The target is aspartate aminotransferase.

Target sequence: MRKMLGTKQTNVMVLGNSSLTIMFLLFNHAMLDGLLGETPMCMQKKRKFLCPAPGYDRHFGMTEYFGFELVTVPMKEDGPDMDVVEKLVASDETIKGIWCVPKYQNPTGVVFSEEVVKRFAALKPKAKDFRIFWDNAYCIHDLYKEEHEIPDLLDLAEKEGNGDTVYEFCSTSKVAFPGDGIAAFATSPANMIAFKNYLKQGTIGPDKINQLRQVRYFHSIGEMKKHMKKQADIMRPKFEMVERILEEELGSAKIASWTNPRGGYFISFDTMEGCAKRTIELCRDAGVKFTPAGATFPYGKDPKDSNIRIAPSFASAEEIEMATKIFAVSVKLATLEKLSANS

Starting minibinder: MTDKELIEVLHEVGVEVDGEEELDEILDSKMKELKKAAARAYQFIKKMIKKGGGDDEEIKLYKKLVKMLVKDYKFLMKVFKLKKKYNVFPN

A model of the two together, with the target as the first chain:
């Protein structure tokens, strides 16, 4: 489990089959107990959470459910805009955390630079109950032979005296069959003790079936790596086909842009401003479904109406080719409609 | 947009269509939104050409997009004849 988290720390917990479940329990702990002697968050009038966007809709939905005000932070090529993060975190005691997907960020495919990771480790939050939610969900999902390494945030933060600000997560839920995944959590000793004390209120002990799954997992690490390489060999041509078709169909018109990820499950696509929702509607009418427009932003509202998340699947190459061509046509049609209305 | 107006756009960008009978293979009620989008683009391009409205770069972009979409029309006919759902981009 430590290798998947990318941490050298020994303070690791295996719990459940999804990192989202651990995050949900951590928010309940923060709401009911308060973090390390701070006032329970349910008793605080204002709570804000920083949301790098485009980002992961399940993260945003969870923090919205717990009553946090979601504050959008721009994504840059090497991570969130750290000037914005540092300024907000240092000046606003109501900011209680930030969502991070540091490797192959959903949907942008961004891998956080070493500089960005070091800046996170050195954050000086005004709120003593501030936590970085470091969701390393895609750390083993490389599409190409080169591997992208990022520094361990928890190690760096502990060297800065900031280990209590870090929650690190990983899971095998994207690799294993649904319901068979294992989720892991790493944090400071103080945070782990407090969380374990919280857990005693709602559970008698760890699920023994999950403990057996952990033992099975260690015996199959080599098989897991072989499985991921085979998945990459299957998925790489499909990503390359989508990217090739987008370039052939849209590249010369310069009406859109898209990412070329080196790992993860997504291509982030941006239309001209005001065209994403309409593009998805046209695709739906032609038989191609997508994630709804706006889903990659807090509250489901993309201010520019431009971002579309594309997730190539294991479907046949012919089906992906047809769907991608339909998508490209829909982008062109939506763009023409928008330009016509603006004139 | 009428079938005749669509034929006019096709001819304007250099695509030959032998009248409305060839277009009947394109016209399926399930194509309504794509046909509406094409009709709006056609009307706008026709207006811009007649009046000389907008700047030259705007007109060039519209014409380029129309030409690209005209090249796509045979592909669109295939798509709409198949009437297939493509569940290939999961959430």
């Amino acid at each position: 489990m430590r290798k998947m988290l990318g941490t050298k720390q020994t303070n690791v917990m295996v719990l459940g089959n999804s990192s989202l479940t651990i995050m949900f329990l951590l928010f309940n702990h923060a709401m009911l107990d308060g973090l390390l002697g701070e006032t329970p968050m349910c008793m605080q009038k204002k709570r804000k959470f920083l949301c790098p966007a485009p980002g992961y809709d399940r993260h945003f939905g969870m923090t919205e459910y717990f009553g946090f005000e979601l504050v959008t932070v721009p994504m840059k090529e090497d991570g969130p805009d750290m000037d914005v993060v540092e300024k907000l975190v240092a000046s606003d005691e109501t900011i209680k955390g930030i969502w991070c997907v540091p490797k192959y960020q959903n949907p942008t495919g961004v891998v956080f630079s070493e500089e960005v990771v070091k800046r996170f480790a050195a954050l000086k939050p005004k709120a003593k109950d501030f936590r970085i939610f470091w969701d390393n969900a895609y750390c083993i999902h490389d599409l190409y032979k080169e591997e992208h390494e990022i520094p361990d945030l928890l190690d760096l933060a502990e060297k800065e005296g900031n280990g209590d600000t870090v929650y690190e997560f990983c899971s095998t839920s994207k690799v294993a069959f649904p319901g068979d995944g294992i989720a892991a959590f790493a944090t400071s000793p103080a945070n782990m003790i407090a969380f374990k004390n919280y857990l005693k209120q709602g559970t008698i002990g760890p699920d023994k079936i999950n403990q057996l799954r952990q033992v099975r997992y260690f015996h199959s690490i080599g098989e897991m790596k072989k499985h991921m390489k085979k998945q990459a060999d299957i998925m790489r041509p499909k990503f390359e086909m989508v990217e090739r078709i987008l370039e052939e169909e849209l590249g010369s018109a310069k009406i859109a842009s898209w990412t070329n990820p080196r790992g993860g499950y997504f291509i982030s696509f941006d239309t001209m401003e005001g065209c994403a929702k309409r593009t998805i509607e046209l695709c739906r009418d032609a038989g191609v479904k997508f994630t709804p427009a706006g889903a990659t932003f807090p509250y489901g509202k993309d201010p520019k109406d431009s971002n579309i998340r594309i997730a190539p699947s294991f479907a046949s190459a012919e089906e992906i080719e047809m769907a991608t061509k339909i998508f490209a046509v829909s982008v062109k049609l939506a763009t023409l409609e928008k330009l016509s209305a603006n004139s | 947009m009428t079938d005749k107006e669509l034929i006019e756009v096709l001819h304007e960008v250099g695509v030959e269509v032998d009248g409305e009978e060839e277009l009947d293979e394109i016209l399926d009620s399930k194509m309504k939104e794509l046909k509406k989008a094409a009709a709006r683009a056609y009307q706008f391009i026709k207006k811009m050409i007649k009046k000389g409205g907008g700047d030259d770069e705007e007109i060039k972009l519209y014409k380029k997009l129309v030409k690209m979409l005209v090249k796509d029309y045979k592909f669109l006919m295939k798509v709409f004849k198949l009437k297939k759902k493509y569940n290939v981009f999961p959430n």

All structures and binding effects described here are computed, and none has been measured.

The K35I variant brings a predicted gain in affinity. Position 35 is in the binder's third helix, and neither lysine nor isoleucine keeps a steady contact with the target there. The changes appear nearby: binder A38 now meets target L333, and binder K30 settles against target D285, close to the like-charged R284. Meanwhile binder A37 leaves target L333, and binder E33 and R40 lose their salt bridges to target R278 and E337, respectively. The helix may be seating differently, but the contacts give no clear reason for the gain. This candidate becomes the parent, the design on which further substitutions are made.

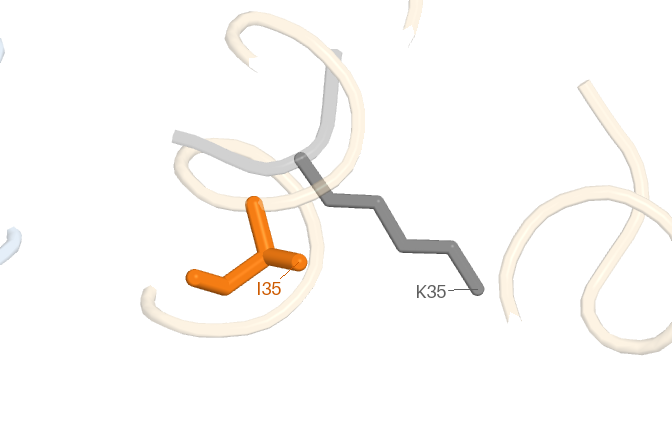
The K35I site, with the old side chain in gray and the new one in orange; target residues, blue in these close-ups, are too distant to be drawn here. Throughout, dashed lines are the polar contacts of just the one model drawn; the text goes by what most predictions agree on, which may be fewer bonds.

Where D72L is made, the binder's predicted affinity falls steeply. In the parent, D72 on helix 4 rests against target V329 and forms a salt bridge with target K332, although it also lies near the acidic target E249. With leucine, the binder cannot be placed on the target with confidence. Leucine removes the like-charge pairing but also the salt bridge, which presumably matters more. D72 stays.

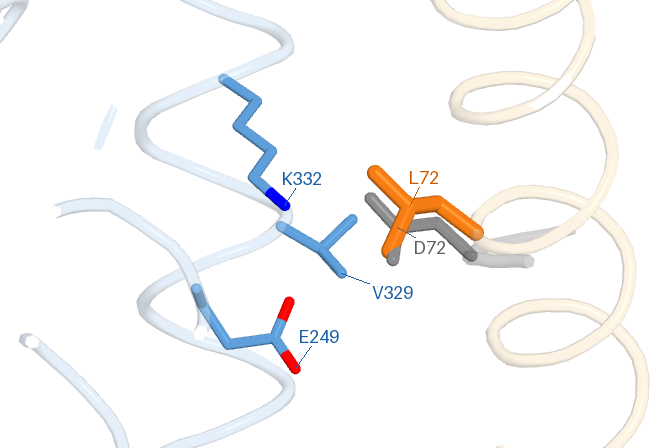
D72L, shown with target E249, V329 and K332.

Against the target, the E33R form is predicted to perform better than the parent. E33, on helix 3, has no steady partner in the parent, whereas arginine forms a salt bridge with target D285. A long, positive side chain suits that acidic residue, and this is the likely source of the gain. Elsewhere, binder V79 picks up target M322, and binder K30 is no longer close to target R284. E33R is carried forward with K35I.

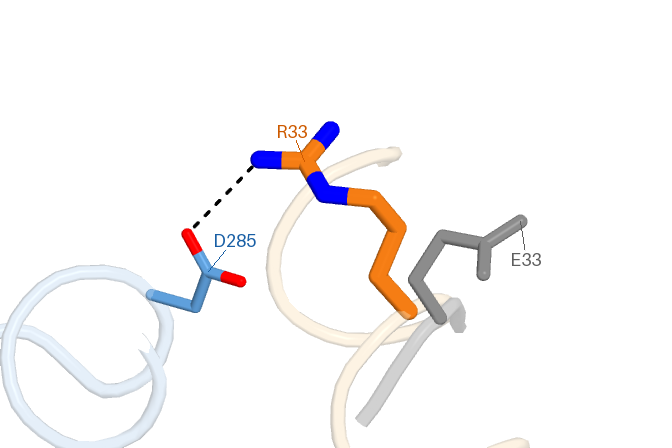
E33R, shown with target D285.

Modelling V88F suggests essentially unchanged binding to the target. V88, in the binder's C-terminal loop, hydrogen bonds through its backbone to target S313 and lies against target A315, E319 and I320. The bulkier phenylalanine gives up all of this and only grazes target M322, and a few contacts from the binder's helices go too. The contacts do not explain why so much can be lost at no apparent cost. The parent keeps V88.

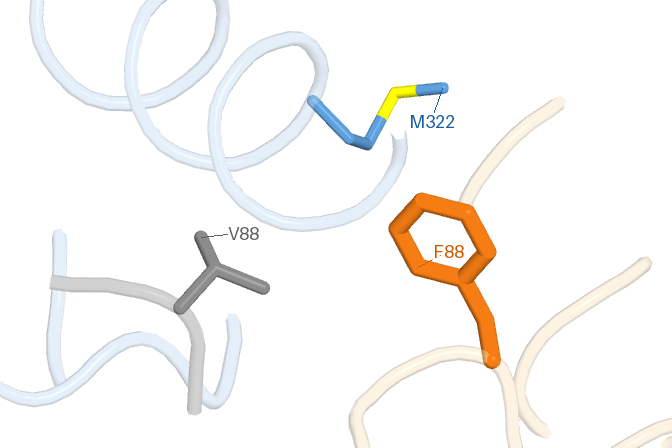
V88F, with the old binder laid onto the new pose and target M322 drawn.

The N91E variant comes out about level with the parent in predicted affinity. N91, the binder's terminal residue, hydrogen bonds to target T291, while glutamate simply leans on that threonine. A salt bridge appears between binder K84 and target E319, but binder F44 loses target L339 and binder V79 loses target M322. These changes may roughly cancel, and the substitution is not kept.

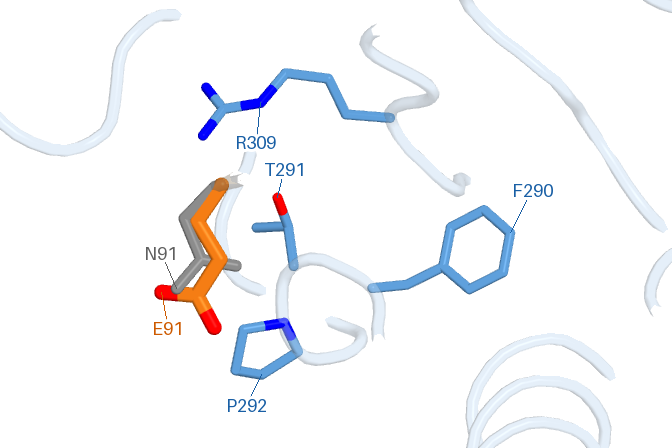
N91E, shown with target F290, T291, P292 and R309.

Where N91V is made, predicted affinity is more or less preserved. Valine also touches target T291 without the hydrogen bond, while binder F44 and K64 lose contact with target S343 and S252, respectively. Since an amide, an acid and a small hydrophobic group fare alike, this terminal side chain probably contributes little. The parent is unchanged.

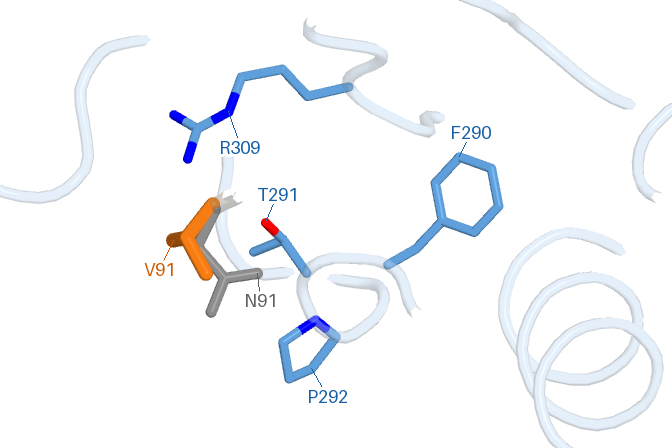
N91V, shown with target F290, T291, P292 and R309.

The form carrying both R33W and L69K performs far worse than the parent in the prediction. In the parent, R33 pairs with target D285, and L69 on helix 4 sits against target L336. The candidate has no reliable bound arrangement to compare with these. Tryptophan cannot make the salt bridge, and lysine would bring a charge into a contact between two leucines. Either could be harmful, but their effects cannot be separated, and both are dropped.

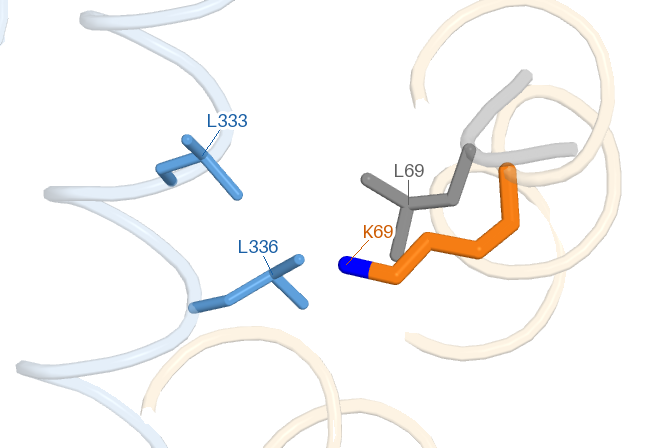
The L69K site, shown with target L333 and L336.

Modelling F75I suggests much poorer binding to the target. The ring of F75, on binder helix 4, lies across target M322, K325 and I326, whereas isoleucine holds no steady contact. Both residues are hydrophobic, so the likely issue is shape: a shorter, branched side chain cannot cover the surface that the broad ring does. F75 is retained.

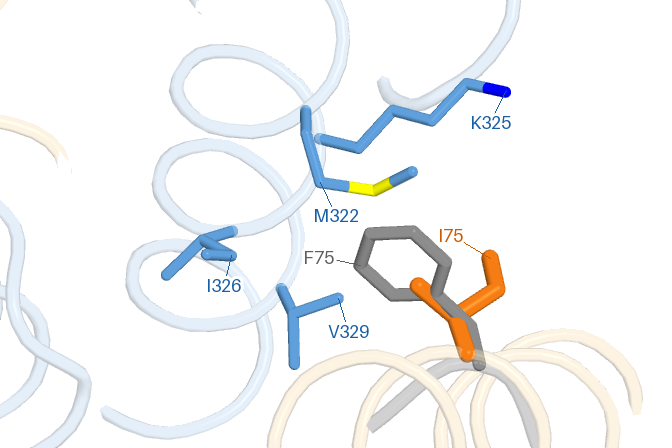
F75I, shown with target M322, K325, I326 and V329.

Combining K30D with N87A gives roughly the parent's predicted affinity. On binder helix 3, aspartate keeps the contact that K30 has with target D285, now with like charges side by side, and binder R33 adds a packing contact with that same residue. In the binder's loop, N87 only brushes target K289, and alanine is similarly marginal beside target G287 and K289. Binder F44 loses target S343, and binder Y86 loses target V288. The pair seems tolerated, but neither substitution is adopted.

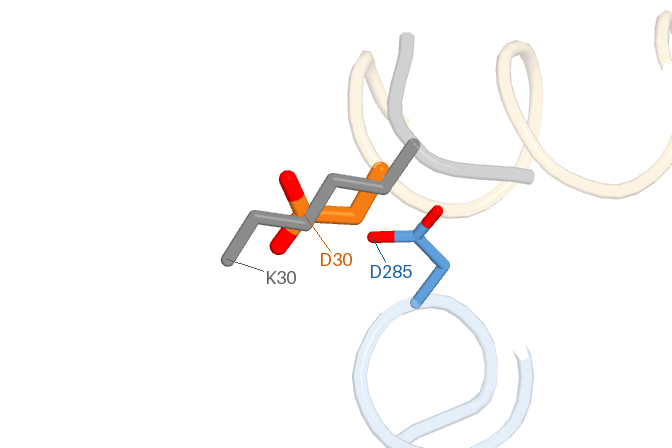
The K30D site, shown with target D285.

Where D72M is made, computed affinity drops sharply. The parent's aspartate contacts target V329 and K332, while the methionine candidate yields no trustworthy placement. Methionine is longer and more flexible than leucine, yet it fares badly too. That points to the missing negative charge opposite target K332 as the probable common cause, and D72 again stays.

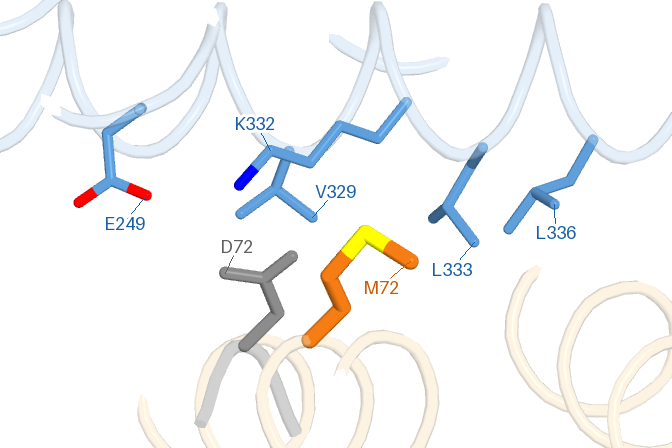
D72M, shown with target E249, V329, K332, L333 and L336.

Against the target, the Y86I form is expected to perform on a par with the parent. Y86, in the binder's loop, makes a backbone hydrogen bond with target G287 and nestles among target V288, M322, A323 and I326. Isoleucine loses the hydrogen bond and target I326 but keeps the rest, and binder L34, F44 and K64 also shed contacts. The remaining hydrophobic packing may be enough at this position. With no gain, Y86 remains.

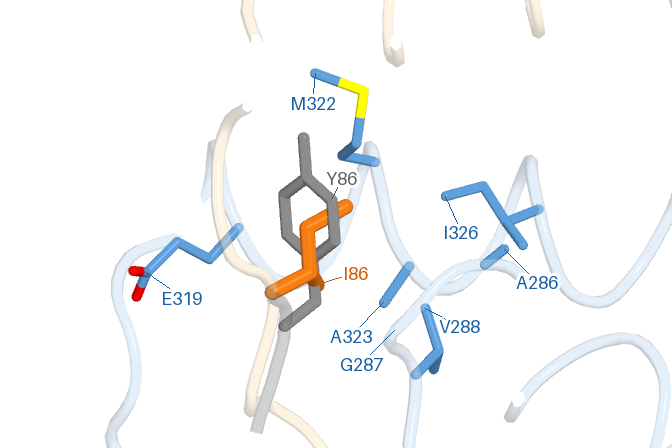
Y86I, shown with target A286, G287, V288, E319, M322, A323 and I326.

The I45L variant gives a gain in predicted affinity. Both side chains reach from binder helix 3 to target L336. No new contact appears, and binder L34, F44 and K64 actually lose touch with target L333, S343 and S252, respectively, so the contacts do not account for the result. Leucine generally suits a helix better than isoleucine and might also fit more comfortably here, though both ideas are inferences. I45L joins K35I and E33R in the parent.

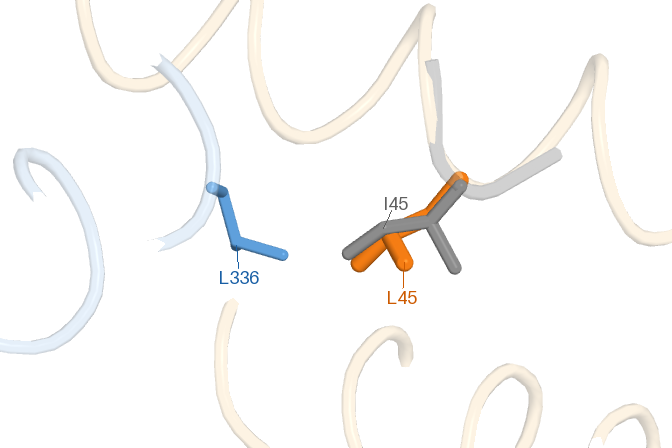
I45L, shown with target L336.

Where F44L and M68F are made together, predicted affinity declines a long way. On binder helix 3, F44 covers target L339 and S340, while leucine reaches only S340. On helix 4, M68 touches target K332, and phenylalanine adds target A253. Other contacts also form, including a salt bridge from binder K71 to target E249 and a hydrogen bond from binder K64 to the backbone of target S252. Added contacts evidently do not guarantee a better prediction. The cause could be the lost ring at 44, the new bulk at 68 or both, and neither substitution is kept.

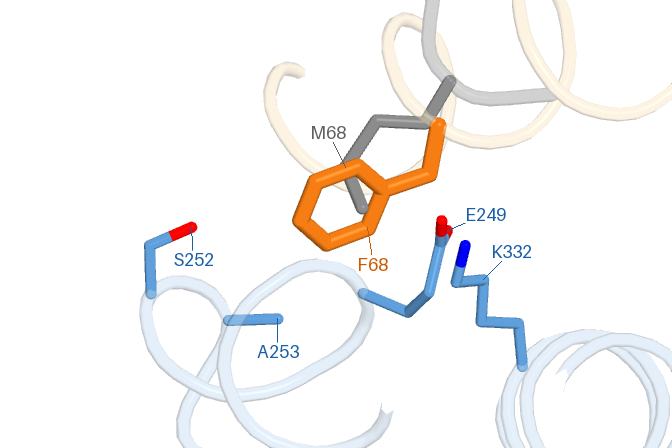
The M68F site, shown with target E249, S252, A253 and K332.

The F89L form is predicted to perform about as well as the parent. F89, in the binder's loop, makes backbone hydrogen bonds with target K289 and T291 and tucks against target F290, I310, A311, P312 and A323. Leucine has no lasting contact, and binder Y86 also loses its hold on target G287, V288 and I326. As with V88F, the contacts suggest a penalty that does not appear, so this loop may contribute less than its footprint implies. F89 stays in the parent.

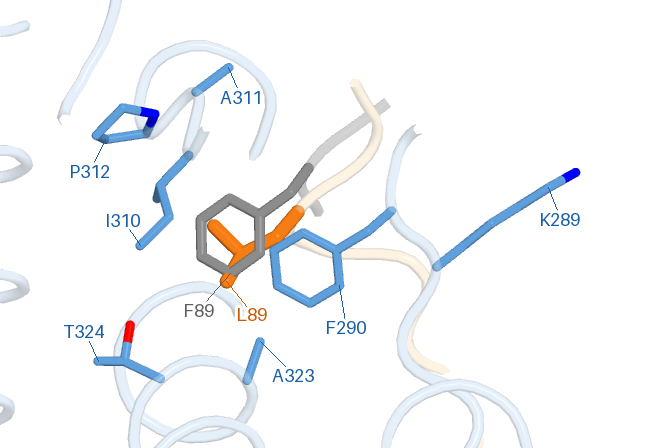
F89L, shown with target K289, F290, I310, A311, P312, A323 and T324.

Modelling K30E with L34Y suggests better binding to the target. Both positions are on binder helix 3, and glutamate at 30 touches target D285 as lysine does. Tyrosine at 34 keeps leucine's contacts with target L282, D285 and A286 and extends to V329 and L333. It also hydrogen bonds to the side chain of target S330 and to the backbone of target I326 and S330. Elsewhere, binder Y86 gains a backbone hydrogen bond with target K289, and binder L76 leaves target V329. A ring tipped with a hydroxyl plausibly suits this mix of nonpolar surface and polar groups, but no candidate isolates it, so the credit goes to the pair. Both are kept.

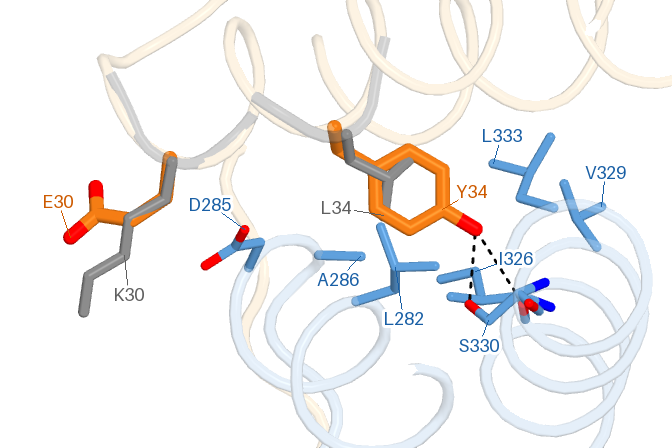
L34Y and K30E, shown with target L282, D285, A286, I326, V329, S330 and L333.

The best design overall carries K30E, E33R, L34Y, K35I and I45L. It is predicted to bind far better than the starting design, and its interface is modelled with confidence.

Final sequence: MTDKELIEVLHEVGVEVDGEEELDEILDSEMKRYIKAAARAYQFLKKMIKKGGGDDEEIKLYKKLVKMLVKDYKFLMKVFKLKKKYNVFPN

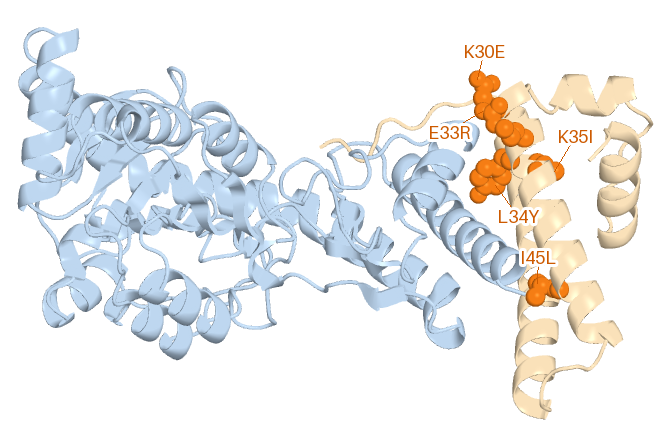
The whole final complex, with the target in pale blue, the binder in pale orange and the side chains that differ from the start as orange spheres.

For this target, the predictions favor a binder anchored through helices 3 and 4. On helix 4, keep aspartate at 72 opposite target K332, and phenylalanine at 75 over target M322, K325 and I326. On helix 3, they favor arginine at 33 for target D285, leucine at 45 against target L336, and isoleucine over lysine at 35, despite its lack of direct contact. They also favor tyrosine at 34 reaching toward target S330, tested only alongside glutamate at 30.

The changes to avoid are a hydrophobic replacement at binder position 72, a shorter branched residue at 75, and the pairs R33W with L69K and F44L with M68F. The binder's C-terminal loop touches the target extensively but is much more forgiving: the substitutions tried at 86, 88, 89 and 91 all leave predicted binding about where it is.